# A nanobody against a response regulator from Ensifer

The target is a response regulator from Ensifer: MFVTEGRSVLVLEDEPIIALDLEELLAEAGFEIVQVFSACADAAAWLEANTPQLGILDPRVRDGFCTSIAQTLLERSVPFIVYSGQAPAPDDETSSVFSKGIFLTKPCRPDILLNAIATETLRTG

The starting nanobody, numbered sequentially rather than by an antibody scheme: QVQLVESGGGLVQAGGSLRLSCTASGRKLIILAMAWFRQAPGKERDRVSAIDFDTDRTWYHDSVKGRFTISRDNAKNTVYLQMNSLKPEDTAVYYCAAAFISVSSPGQYKFYWGQGTQVTVSS

All structures and changes in binding described here are computed, and none has been measured.

## CDR2 and CDR3

The first variant carries I51P in CDR2, where the binder's Ile51 only grazes the target's Ile17. It is predicted to bind far more weakly, so the starting design remains the reference, the best design so far and the basis for the next edit. Proline makes the same marginal contact, so the contacts do not explain the loss. With its restricted backbone and missing amide hydrogen, proline may distort the strand that supports CDR2.

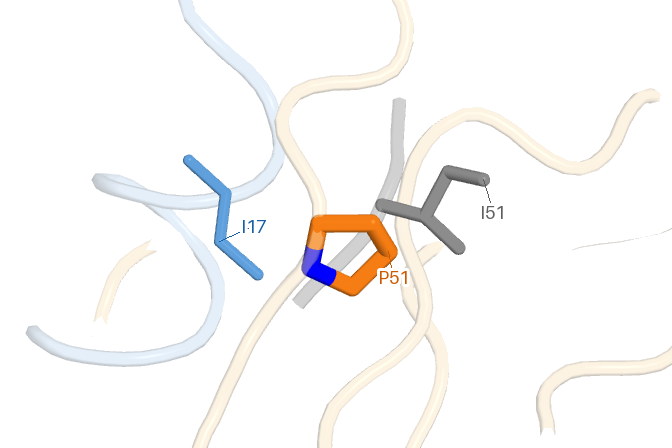
I51P beside the target's Ile17, with the old side chain in gray, the new one in orange and the target in blue. Each close-up shows one of several predicted models, with close polar atoms joined by dashes; the description keeps to bonds found in a majority of the models.

G107T adds a side chain in CDR3, where Gly107 hydrogen-bonds through its backbone to the target's Ser38. The variant ranks about the same and is not kept. Threonine preserves those bonds, rests against the target's Ala39 and Arg62, and hydrogen-bonds to its Asp42. Meanwhile the binder's Tyr109 loses a hydrogen bond to the backbone of the target's Glu13, so gains and costs may cancel.

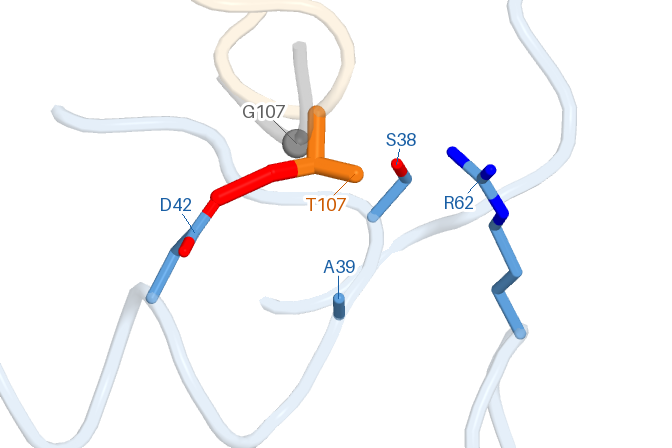
G107T with the target's Ser38, Ala39, Asp42 and Arg62.

I101V shortens a CDR3 residue that has no lasting contact with the target. This variant is predicted to bind more tightly and becomes the reference. Val101 makes no lasting contact either, which leaves the gain unexplained at the interface. An effect on the shape of the loop is one possibility.

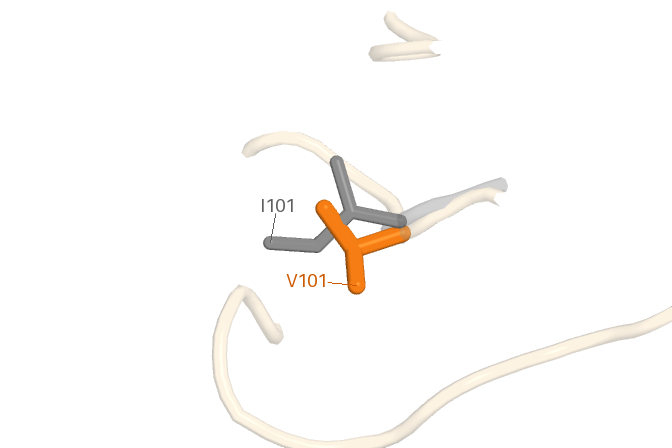
I101V, with no target residue near enough to be drawn.

## CDR3 along the target's helix, strand and loops

F111V alters a binder residue whose ring lies against Ala19, Leu20 and Glu23 of a target helix and Val36 of a target strand. The edit is expected to hurt, and Phe111 stays. Valine still touches Leu20 and Glu23 but no longer reaches Ala19 or Val36. It is probably too short to bridge helix and strand.

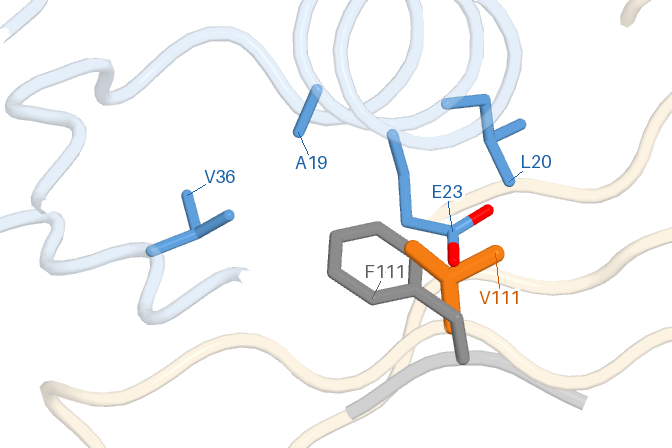
F111V with the target's Ala19, Leu20, Glu23 and Val36.

The binder's Gln108 hydrogen-bonds to the target's Gln35 and leans on its Phe37. With Q108M, predicted binding is essentially unchanged, and the reference stands. Methionine keeps the Phe37 contact and gives up the hydrogen bond, which suggests that this bond contributes little.

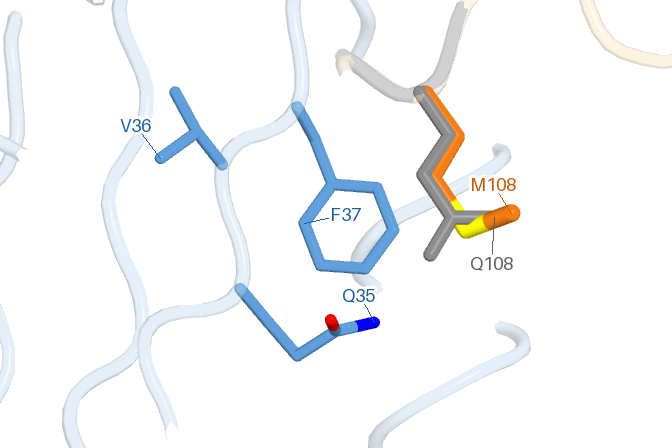
Q108M beside the target's Gln35, Val36 and Phe37.

G107D puts a negative charge in place of the glycine whose backbone bonds to the target's Ser38. The edit is predicted to be harmless but no help, and is not carried forward. Aspartate adds a hydrogen bond to Ser38, a contact with Ala39 and a salt bridge with Arg62, all on the target. It also lies near the target's Asp42, and repulsion between the two acids may offset these gains.

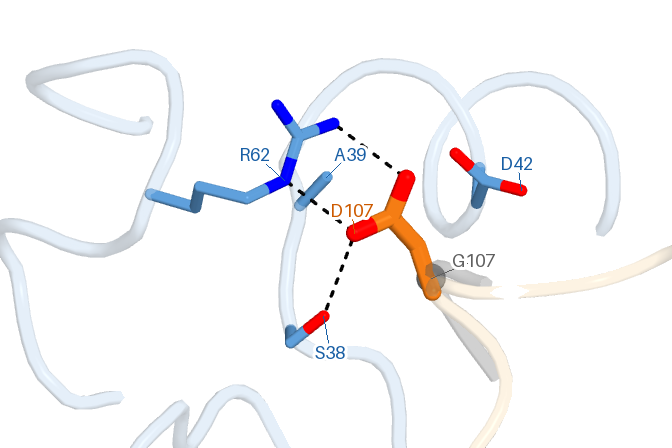
G107D among the target's Ser38, Ala39, Asp42 and Arg62.

F111R exchanges the ring that touches the target's Ala19, Leu20, Glu23 and Val36 for a flexible, positively charged side chain. The variant ranks far worse than the reference and is dropped. Arginine forms a salt bridge with Glu23, bonds to its backbone and still touches Leu20, but like valine it loses Ala19 and Val36. A charge pair apparently cannot replace the nonpolar packing here.

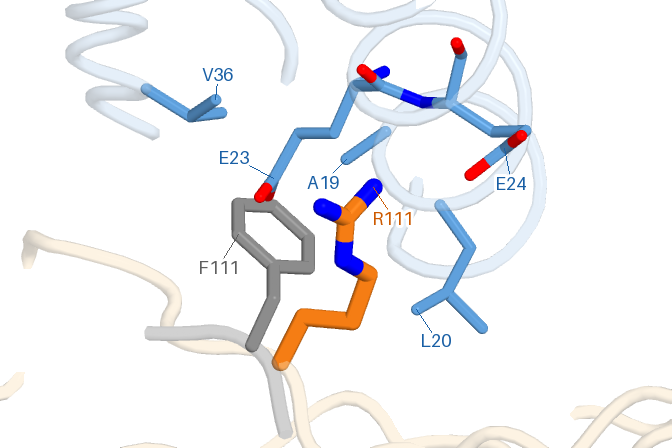
F111R with the target's Ala19, Leu20, Glu23, Glu24 and Val36.

Q108W places a large aromatic group where glutamine contacts the target's Gln35 and Phe37. Little change in binding is expected, so Gln108 remains. Tryptophan lies against the target's Phe37 and Trp46, without the bond to Gln35. Three quite different side chains fare alike at this position, perhaps because each keeps the Phe37 contact.

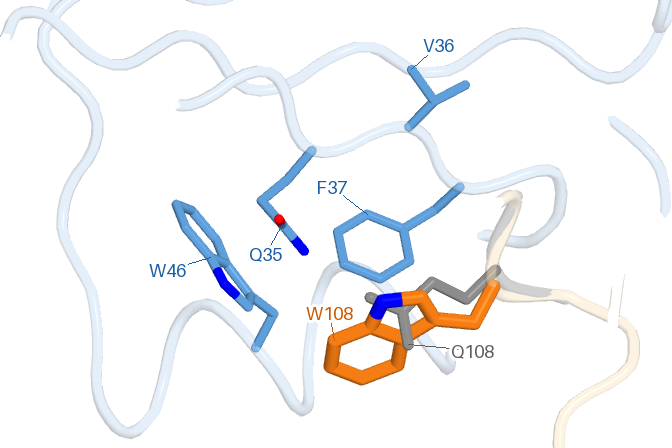
Q108W with the target's Gln35, Val36, Phe37 and Trp46.

G107N introduces a neutral amide where glycine offers only backbone bonds to the target's Ser38. The edit is predicted to be helpful and joins I101V in the reference. Asparagine keeps the backbone pairing, touches the target's Ala39, and hydrogen-bonds to its Ser38, Asp42 and Arg62. An amide both donates and accepts hydrogen bonds, which probably suits a site holding an acid and a base. Threonine bonds to only one of that pair, and aspartate is attracted by one and repelled by the other.

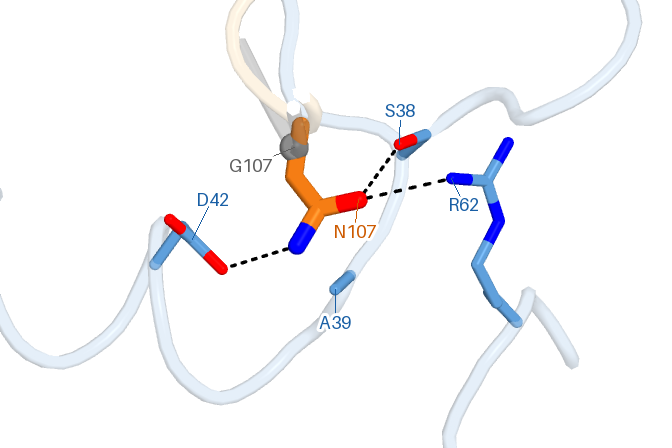
G107N with the target's Ser38, Ala39, Asp42 and Arg62.

N107K replaces that amide, bonded to the target's Ser38, Asp42 and Arg62, with a long, positively charged side chain. Much weaker binding is predicted, and Asn107 is retained. Lysine holds the backbone bonds to Ser38 and touches Asp42, but it forms no salt bridge, and the side-chain hydrogen bonds are gone. It may be too long for the site, and its charge may be unwelcome near Arg62.

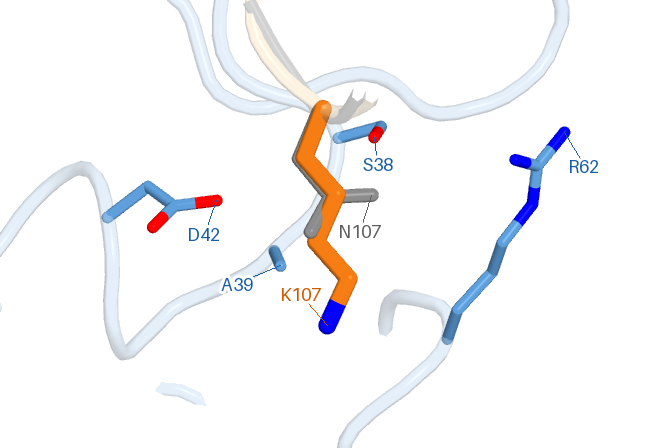
N107K beside the target's Ser38, Ala39, Asp42 and Arg62.

## Around the target's Pro16, Ile17 and Leu20

A99V enlarges a CDR3 residue whose methyl group touches the target's Leu20. The variant ranks better and becomes the reference, with I101V and G107N carried along. Valine reaches the target's Pro16 as well as Leu20, and the binder's Trp113 also gains a contact with Leu20. Although the binder's Ala33 and Arg47 lose some packing, a snugger fit on this nonpolar helix face is the likely benefit.

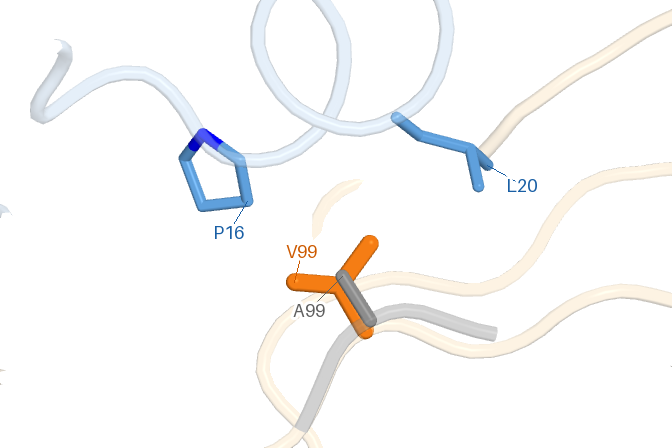
A99V with the target's Pro16 and Leu20.

In CDR2, D52L removes a negative charge that sits near the target's Glu15. The variant ranks about level with the reference and is set aside. Leucine ends the like-charge pairing and touches the target's Pro16 and Ile17, so the contacts alone would suggest a gain. Possibly water already screens the repulsion and the new packing is too peripheral to matter.

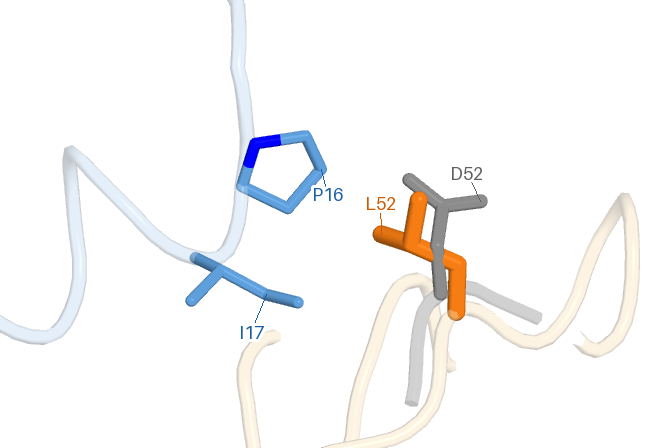
D52L beside the target's Pro16 and Ile17.

V99F puts an aromatic ring where valine meets the target's Pro16 and Leu20. The edit is predicted to be very harmful, and Val99 stays. The variant cannot be placed reliably on the target, so its contacts are unknown. Taken with alanine and valine, the result suggests a space with room for a small branched group but not for a ring.

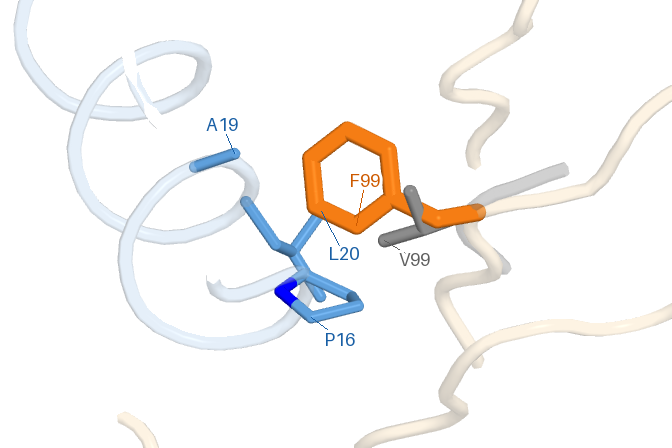
V99F laid onto the earlier design's pose, with the target's Pro16, Ala19 and Leu20.

F111W enlarges the ring that spans the target's Ala19, Leu20, Glu23 and Val36. This variant is predicted to bind far more weakly and is discarded. Tryptophan hydrogen-bonds to Glu23 and touches the target's Val34 and Val36, but leaves Ala19 and Leu20. The larger ring probably cannot settle against the helix as phenylalanine does. Valine, arginine and tryptophan all lose the Ala19 contact.

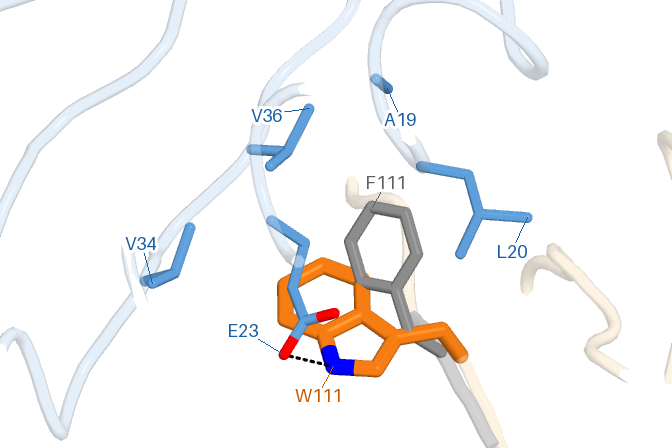
F111W with the target's Ala19, Leu20, Glu23, Val34 and Val36.

W59F trims a CDR2 aromatic residue that rests on the target's Ile17. The edit is expected neither to help nor to hurt, and the reference is unchanged. Phenylalanine also rests on Ile17, so the smaller ring seems sufficient for this contact.

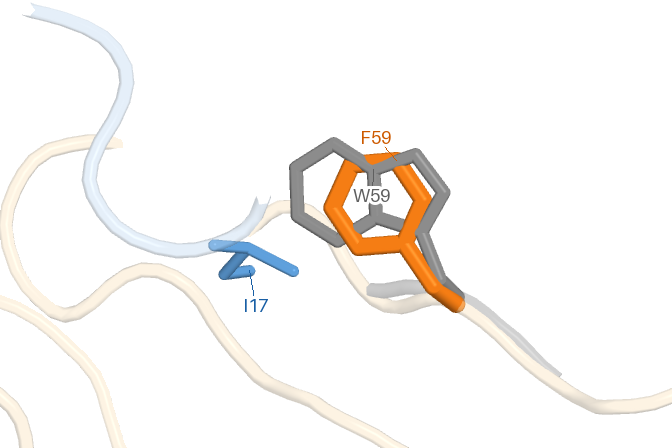
W59F beside the target's Ile17.

## The whole interface

The best design combines A99V, I101V and G107N. It ranks far better than the starting nanobody, and its interface is predicted with confidence.

Its sequence: QVQLVESGGGLVQAGGSLRLSCTASGRKLIILAMAWFRQAPGKERDRVSAIDFDTDRTWYHDSVKGRFTISRDNAKNTVYLQMNSLKPEDTAVYYCAAVFVSVSSPNQYKFYWGQGTQVTVSS

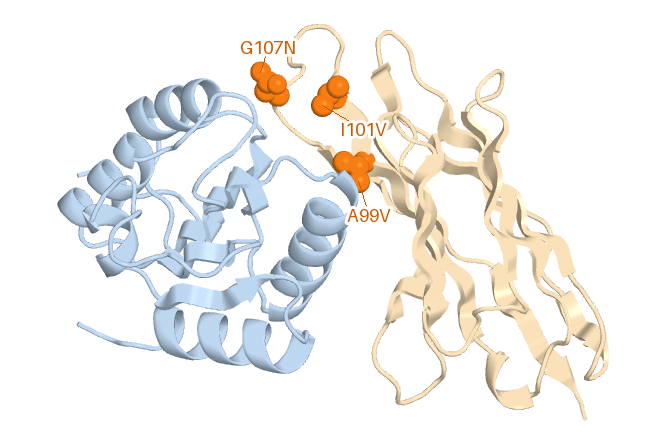
The final complex, with the target in pale blue, the binder in pale orange and the side chains that differ from the start as orange spheres.

The predictions favor a binder that covers the target's nonpolar helix face, at Pro16, Ile17, Ala19 and Leu20, with side chains of closely matched size. Among the residues tried, that means valine at binder position 99 and phenylalanine at 111, where the ring also reaches the target's Val36. At position 107 they favor a short, neutral amide that can bond to the target's Ser38, Asp42 and Arg62 together. Valine is preferred to isoleucine at 101, for reasons the contacts do not reveal.

The binder's Tyr109 packs broadly and pairs its backbone with the target's Val36, while the framework's Arg47 and Trp113 bond to the target's Asp21 and Glu23, respectively. These binder residues are never edited, so their importance is inferred from the modelled structure alone. Positions 52, 59 and 108 tolerate the replacements tried, without predicted gain.

The predictions disfavor proline at 51, a bulky ring at 99, lysine at 107, and a smaller, larger or positively charged replacement for Phe111. Added contacts and salt bridges are not enough by themselves: the favored side chains appear to match both the space available and all the charges around it.